The target is a DUF2461 domain-containing protein from Bacteroidota.

Target sequence: MQPIHTRTIDFLSNLKANNSREWFNSNRNEYEFARQNFANFTNTLIASIKSFDQSIGTLEAKDCTFRIYRDVRFSPNKAPYKTNMGAYISRGGKKSLFAGYYFHLEPKESFISGGIYMPEPSVLRVIRSDIETYHERFIDIVEAKSFKSTFQSLGFESLKKVPKGFSADSPVAEYLKLKHFTPMHKLSNQTVLSDSLLDYTVEVYKKMLPLIEFLNEAIEHGHS

Starting minibinder sequence: MLKKLKKEYEKALEEFREDRKIYAESSRYGDSDGDFSYDLKWDMAELQMKMFQLKKEIRELLQ

Co-folded model of the target and the binder:
């Protein structure tokens, strides 16, 4: 049984080609199928993640998934709908301050990610403080063979210089420049539609777990 | 292929710059826009991931 049905991918592809309110309303049954399929998959991810990371607590798909509707009031892109479905699984739900696990479903552009994107400045400072203080542990996590072979990147944007308050001589100086910590693993459509998608995704999340734990311990240190 | 990738990169970059500008201003819209700011943050993340992948592909073609 496919965790993500071909019908869900077909809906997203057709929505991308026909991104209008008229088309969407004429195809609402296909949207409802896709939405429910992704919600069911998200619930199975939540259950599986709880088996190795109990910190995420009690969550349902509705706490973790994003709306299909775009707010285009201020955007140069006036398309009314997203052409992807996403879930962010973190302690307290999708608006959490904590690092979490992300799944992105988009035809030909699907990926697994997680960690923390654009943390508040105070949260980022606490994370950087722990990266510098516990640099050997951090290096052991992100430079491990299994981590490097699984994730194509650790972040998308860096400062040009080590941020104020941190040492340019630190063995983690380049990691201190990162503005976010978002390991990424690209998915092929073949993998997305496979019967093994759930197991595949869970194994990727398990390889991410040491980083998730490091980040969340840093955030907990800052709240003490 | 290279020309297509560069065009896609520039389009994504333009959209990202506009979203970053809007995000910086979003705190002025109050609590009713909390979901808006958060959704926009995710749109920005998706664009940065796309830009990163396109830049990598372009770099590989130039080698």
């Amino acid at each position: 049984m496919q965790p993500i049905h071909t019908r869900t991918i077909d809906f997203l592809s057709n929505l991308k080609a026909n991104n209008s309110r008229e088309w969407f309303n004429s195809n609402r049954n296909e949207y409802e199928f896709a939405r429910q399929n992704f919600a069911n998959f998200t619930n199975t991810l939540i259950a599986s993640i709880k088996s190795f990371d109990q910190s995420i607590g009690t969550l349902e798909a509705k706490d973790c998934t994003f709306r299909i509707y775009r707010d285009v009031r201020f955007s140069p892109n006036k398309a009314p709908y997203k052409t992807n479905m996403g879930a962010y699984i973190s302690r307290g739900g999708k608006k959490s301050l904590f690092a979490g696990y992300y799944f992105h479903l988009e035809p030909k552009e699907s990926f697994i990610s997680g960690g923390i994107y654009m943390p508040e400045p105070s949260v980022l400072r606490v994370i950087r403080s722990d990266i510098e203080t516990y640099h050997e542990r951090f290096i052991d996590i992100v430079e491990a063979k299994s981590f490097k072979s699984t994730f194509q990147s650790l972040g998308f944007e860096s400062l040009k210089k080590v941020p104020k308050g941190f040492s340019a001589d630190s063995p983690v100086a380049e990691y201190l420049k990162l503005k976010h910590f978002t390991p990424m693993h690209k998915l092929s459509n073949q993998t997305v539609l496979s019967d093994s998608l759930l197991d595949y995704t869970v194994e990727v999340y398990k390889k991410m777990l040491p980083l998730i734990e490091f980040l969340n311990e840093a955030i907990e240190h800052g709240h003490s | 292929m290279l020309k297509k990738l560069k065009k896609e990169y520039e389009k994504a970059l333009e959209e990202f710059r506009e979203d970053r500008k809007i995000y910086a201003e979003s705190s002025r819209y109050g609590d009713s826009d909390g979901d808006f700011s958060y959704d926009l943050k995710w749109d920005m993340a998706e664009l940065q991931m796309k830009m990163f992948q396109l830049k990598k592909e372009i770099r590989e073609l130039l080698q």

All structures and binding outcomes here are computed, not measured.

## Mutant 1: positions 41 and 45

Following K to I at position 41 and A to K at position 45, the binder is predicted to bind much less tightly. Originally, binder K41 hydrogen-bonds to the backbone of target Y117 and M118, and binder A45 rests against that tyrosine. The mutant cannot be placed reliably, so neither substitution can be singled out. The starting sequence remains the working design.

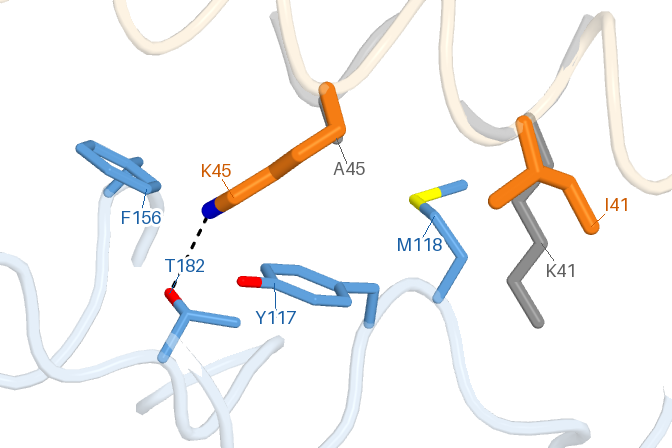
Substitutions K to I at 41 and A to K at 45, with old side chains gray, new ones orange, and target Y117, M118, F156 and T182 blue. Only one of the repeated predictions is pictured each time, with dashes for its possible hydrogen bonds; the text counts only contacts that most of the models share.

## Mutant 2: position 44

M to I at position 44 makes predicted binding essentially no different. On helix 2, methionine lies against target M118, while isoleucine only grazes target Y117 and M118. A looser contact seems tolerable here, but the substitution is not kept.

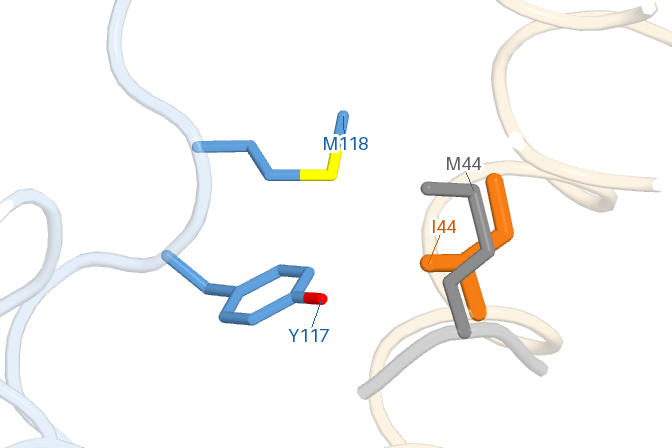
M to I at 44, with target Y117 and M118.

## Mutant 3: position 22

Introduce I to E at position 22 and you get no real shift in modelled binding. Both side chains reach from helix 1 to target F74, so glutamate's methylenes may stand in for isoleucine. The working design is unchanged.

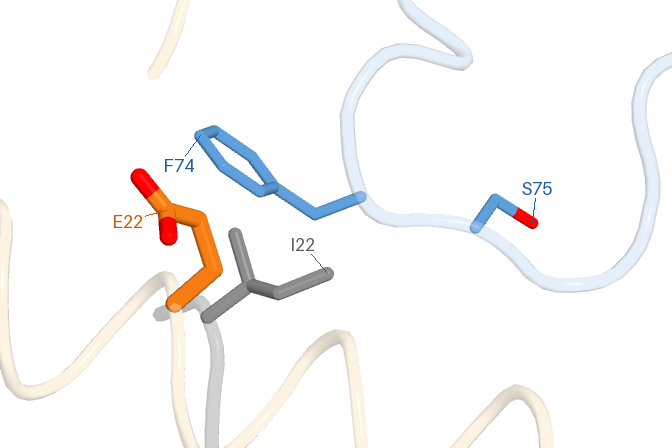
I to E at 22, with target F74 and S75.

## Mutant 4: position 15

E to D at position 15 seems to hurt predicted binding and is dropped. The helix 1 glutamate only brushes target R70 and N77, and the mutant has no reliable bound structure. Such faint contacts do not explain the decline.

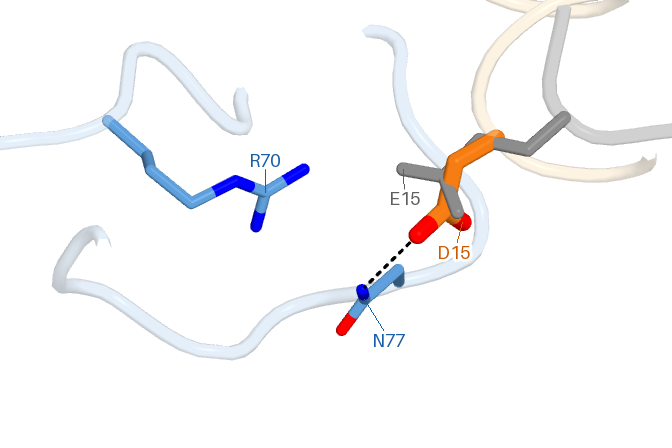
E to D at 15, with target R70 and N77.

## Mutant 5: positions 15 and 53

The mutant with E to S at position 15 and Q to M at position 53 shows roughly unchanged computed binding. Serine makes no lasting contact, while methionine keeps glutamine's contact with target M184 and adds target K186. Glutamate at 15 therefore looks dispensable, at least in this pairing. Neither substitution is kept.

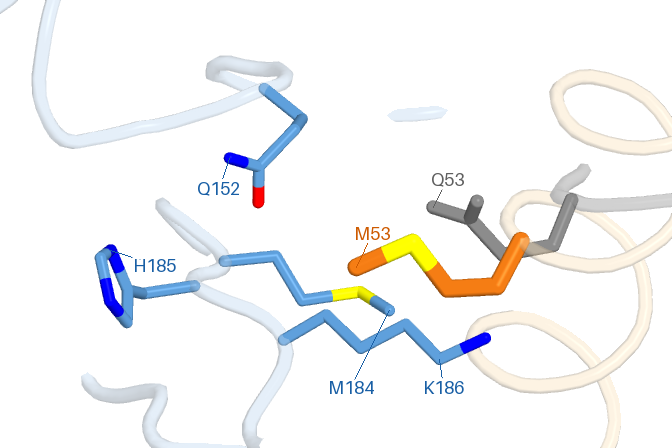
Q to M at 53, with target Q152, M184, H185 and K186.

## Mutant 6: position 46

With E to R at position 46, predicted binding is enhanced. On helix 2, glutamate hydrogen-bonds to target N84 and touches H104. Arginine lies against target H104 and F111 and forms salt bridges with E106 and E109. The binder shifts, and its D39 loses a salt bridge to target R67. A positive charge probably suits the acidic patch better, and R46 joins the working design.

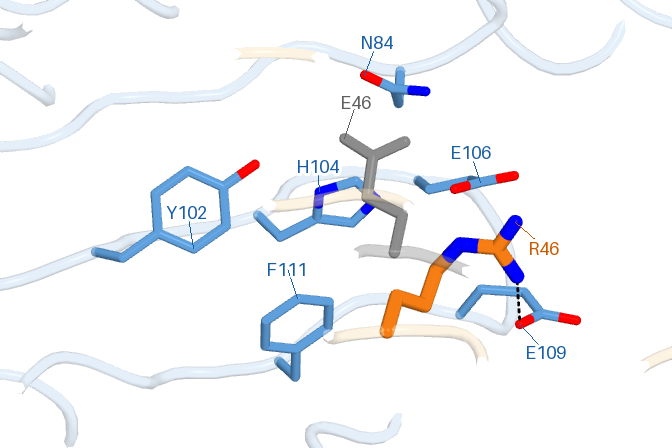
E to R at 46, with target N84, H104, E106, E109 and F111.

## Mutant 7: position 18

Following E to R at position 18, the binder is expected to bind more tightly. Both helix 1 side chains rest on target P76, so the local contact does not explain the gain. Changes elsewhere may contribute: binder F36 reaches target F74 and binder Y38 hydrogen-bonds to the backbone of target K94, although other contacts lapse. R18 is carried forward.

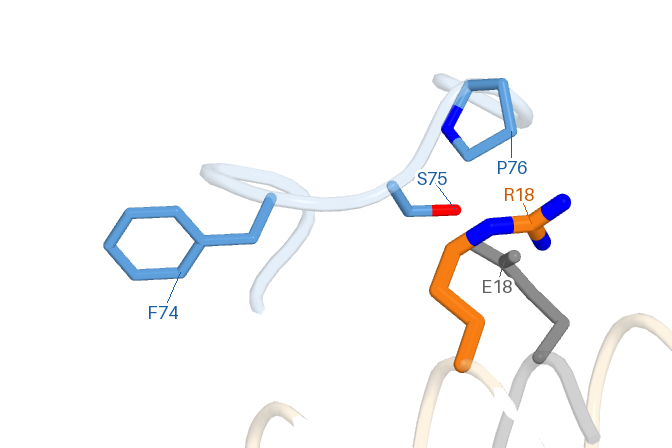
E to R at 18, with target F74, S75 and P76.

## Mutant 8: positions 48 and 50

Q to E at position 48 with K to E at position 50 makes predicted binding far weaker. Binder Q48 hydrogen-bonds to target Y117 and E157. Glutamate keeps the tyrosine bond but lacks the amide donor and puts negative charge beside target E157. Position 50 loses a faint contact with target E109. Repulsion is a plausible cause, though the substitutions are not separated. Both are dropped.

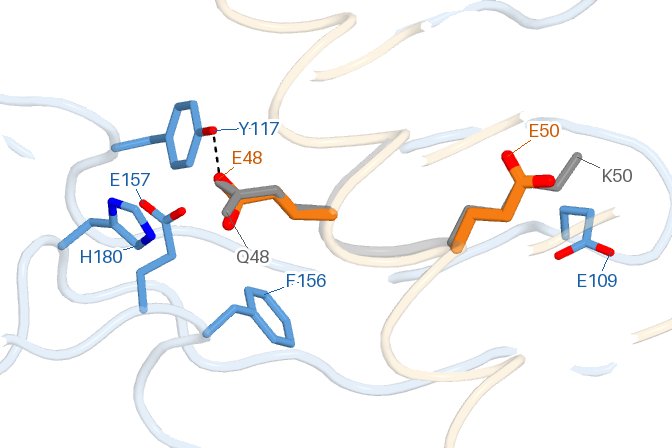
Q to E at 48 and K to E at 50, with target E109, Y117 and E157.

## Mutant 9: positions 16 and 23

Introduce F to M at position 16 and Y to L at position 23 and you get a steep decline in modelled binding. Position 16 still grazes target Y117, and position 23 still meets target M118. Removing two aromatic rings from helix 1 may alter how the binder sits, since its Y38 loses contact with target F66 and its F36 with target F74. Neither substitution is kept.

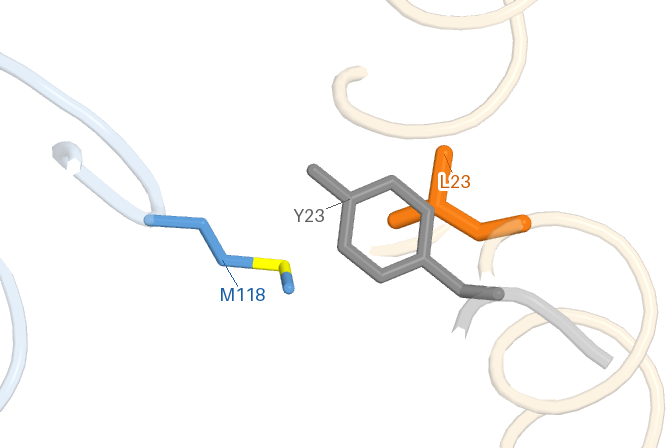
Y to L at 23, with target M118.

## Mutant 10: position 36

F to D at position 36 seems to hurt computed binding. Early in helix 2, phenylalanine lies against target D71 and F74. Aspartate gains a salt bridge to target R67 but sits near the like charge of target D71. Lost packing and repulsion probably outweigh the new bridge, and F36 stays.

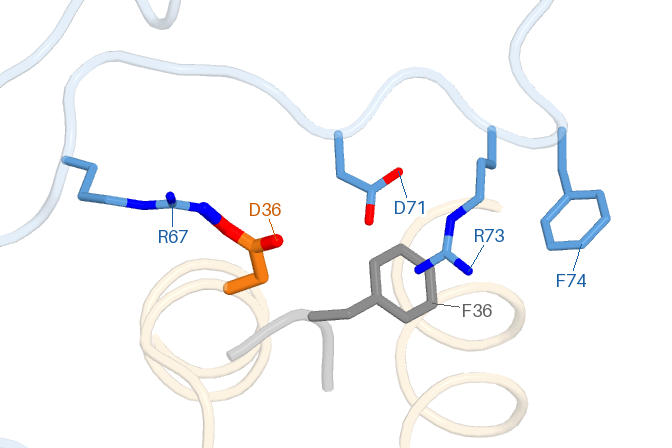
F to D at 36, with target R67, D71, R73 and F74.

## Mutant 11: positions 42 and 49

The mutant with W to F at position 42 and M to V at position 49 shows improved predicted binding. Phenylalanine keeps tryptophan's packing against target F66, Y88 and Y102 but gives up a hydrogen bond to Y102. Valine, like methionine, meets target F111, F156 and M184. Smaller hydrophobic side chains may seat helix 2 more comfortably, though their separate effects are unknown. Both enter the working design.

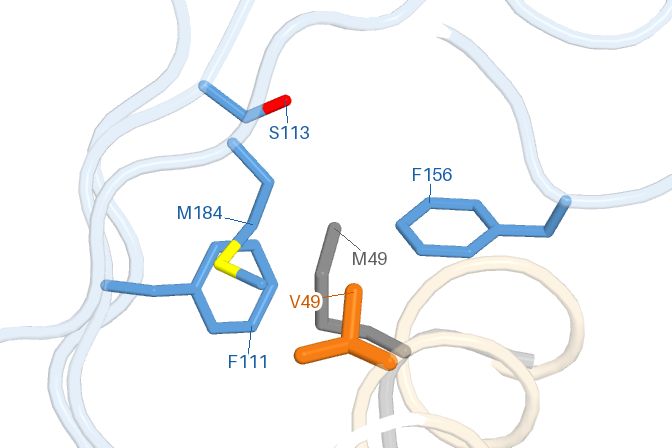
M to V at 49, with target F111, S113, F156 and M184.

## Mutant 12: position 39

With D to K at position 39, modelled binding is diminished. Aspartate forms salt bridges with target R67 and K82 in the working design, whereas lysine finds no stable partner. This basic patch appears to prefer an acid, and D39 stays.

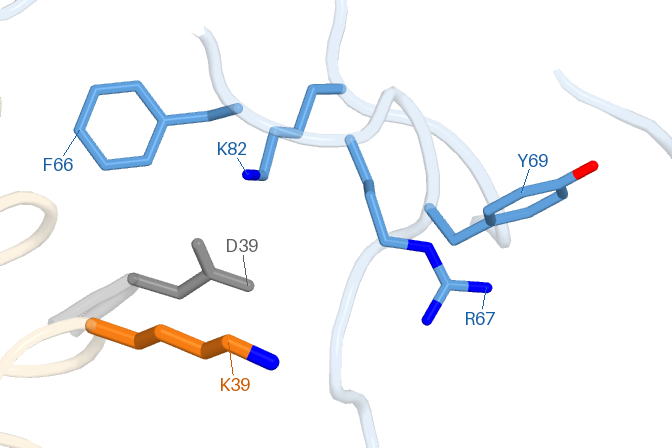
D to K at 39, with target F66, R67, Y69 and K82.

## Mutant 13: positions 45 and 52

Following A to F at position 45 and F to D at position 52, the binder is predicted to bind about as tightly as the working design. Alanine touches only target Y117, while phenylalanine also reaches Y102, F111, S113, F156 and T182. At 52, aspartate keeps target F156 but loses Q152, S153 and M184. A gain and a loss may be cancelling. Neither substitution is kept.

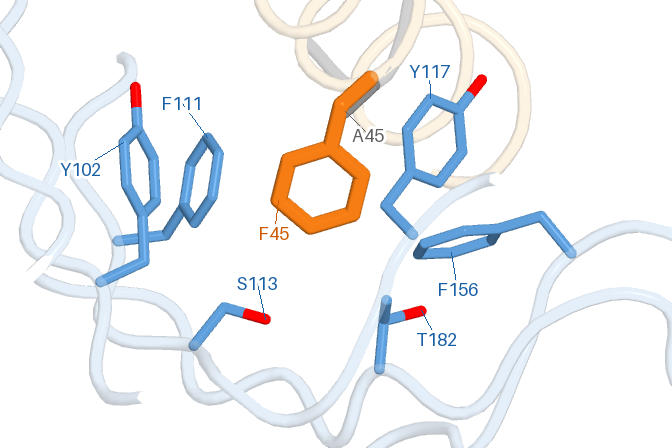
A to F at 45, with target Y102, F111, Y117 and F156.

## Mutant 14: position 16

F to K at position 16 makes computed binding weaker. Phenylalanine only skims target Y117 and E157. Lysine forms a salt bridge with that glutamate, but binder Q48 loses its hydrogen bonds to both target residues. The new bridge may displace more useful interactions, and F16 stays.

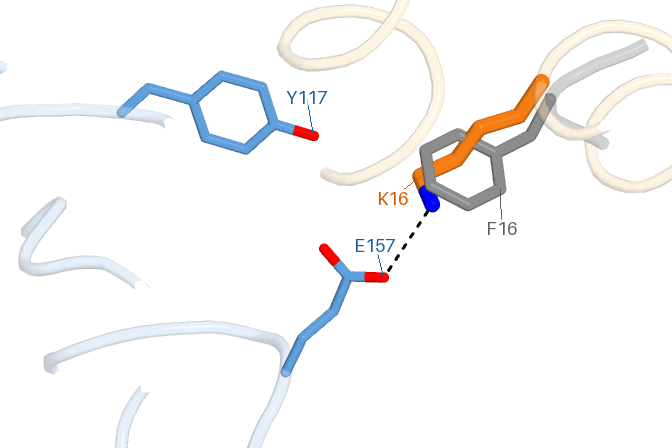
F to K at 16, with target Y117 and E157.

## Mutant 15: position 44

Introduce M to W at position 44 and you get a large drop in predicted binding. Methionine now lies against target Y117 and M118, while tryptophan retains only the latter. Since isoleucine is tolerated with little contact, the rigid ring's bulk is a likelier cause than lost packing. M44 stays.

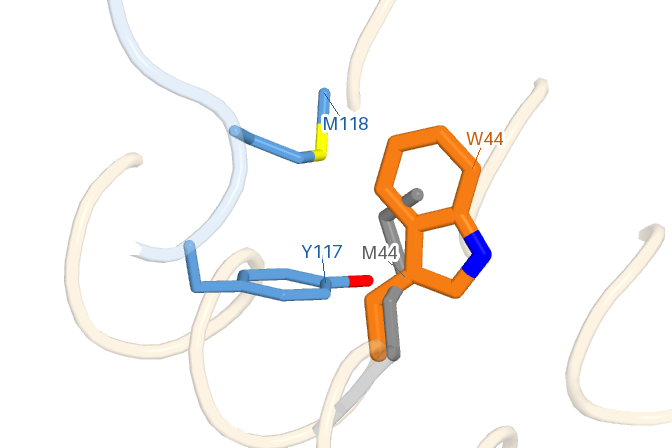
M to W at 44, with target Y117 and M118.

## Mutant 16: position 29

Y to R at position 29 seems not to matter for modelled binding. The tyrosine, in the binder's loop, touches target F74, while arginine makes no persistent contact. That packing apparently contributes little. The working design is unchanged.

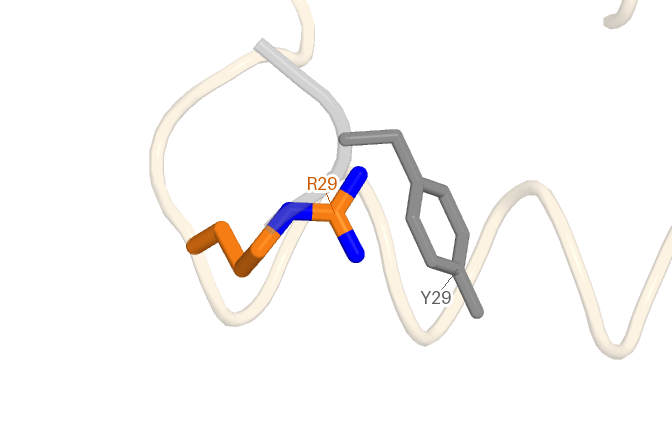
Y to R at 29, with the old binder overlaid on the new pose and no target residue near enough to draw.

## Mutant 17: positions 48 and 53

The mutant with Q to R at position 48 and Q to K at position 53 shows sharply reduced predicted binding. Arginine trades glutamine's hydrogen bonds to target Y117 and E157 for one to the backbone of target F156. Position 53 leaves target K186 to pair with target E109, which loses its salt bridge to binder K50. Disrupted bonding at 48 is a plausible but unisolated cause. Both substitutions are dropped.

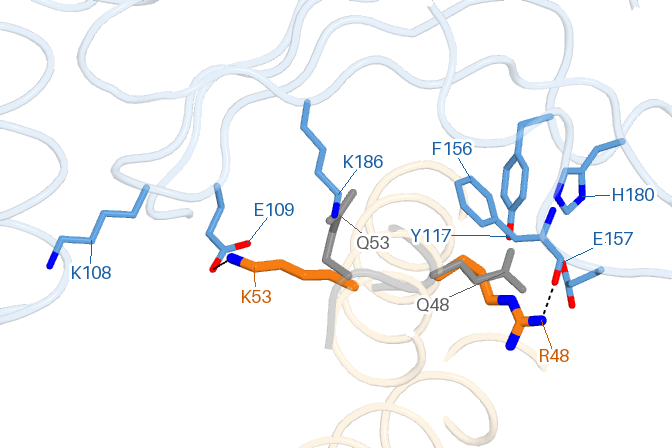
Q to R at 48 and Q to K at 53, with target E109, Y117, F156, E157 and K186.

## Mutant 18: positions 22 and 45

With I to V at position 22 and A to L at position 45, computed binding is enhanced. Valine preserves the contact with target F74. Leucine extends beyond alanine's partner, target Y117, to Y102, F111 and F156, although binder K41 loses its bond to the backbone of target Y117. Filling this aromatic pocket may explain the gain, but the credit belongs to the pair. Both are kept.

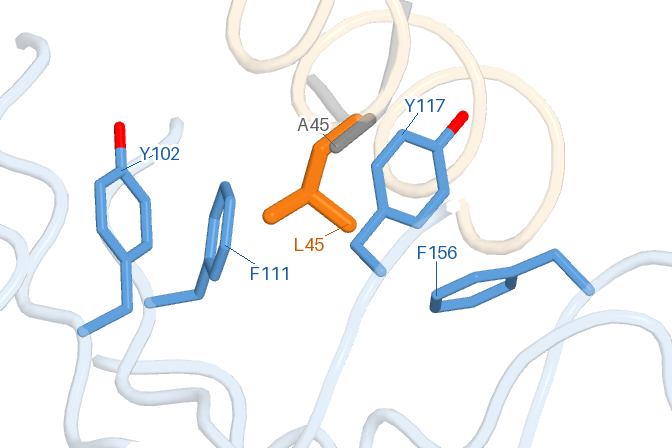
A to L at 45, with target Y102, F111, Y117 and F156.

## The resulting design

Mutant 18 is the best design overall and is predicted to bind far better than the start. It carries the new residues R18, V22, F42, L45, R46 and V49.

Final sequence: MLKKLKKEYEKALEEFRRDRKVYAESSRYGDSDGDFSYDLKFDMLRLQVKMFQLKKEIRELLQ

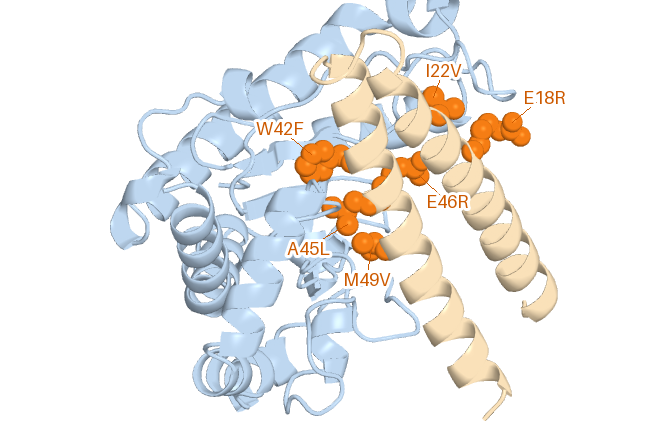
The whole final complex, with the target pale blue, the binder pale orange and side chains that differ from the start as orange spheres.

## What this target wants

The predictions favor an interface carried by helix 2, with hydrophobic side chains of the appropriate size. Binder F42 meets target F66, Y88 and Y102, while binder L45 and V49 share target F111 and F156. Binder F36 and F52 flank this core. The evidence for 42, 45, 49 and 52 comes from paired substitutions.

Around the core, the predictions favor arginine at 46 near the target's acidic patch, although its salt bridges are absent from the final model. They also favor an acid at 39 facing target K82, and glutamine at 48 bonding to target Y117 and E157. On helix 1, arginine is preferred to glutamate at 18, while 22 is tolerant.

Predicted liabilities are aspartate at 15 or 36, lysine at 16 or 39, and tryptophan at 44. The pairs that put a charge at 48, remove both rings at 16 and 23, or combine isoleucine at 41 with lysine at 45 are also best avoided. A new salt bridge does not reliably improve predicted binding when it costs existing packing or hydrogen bonds.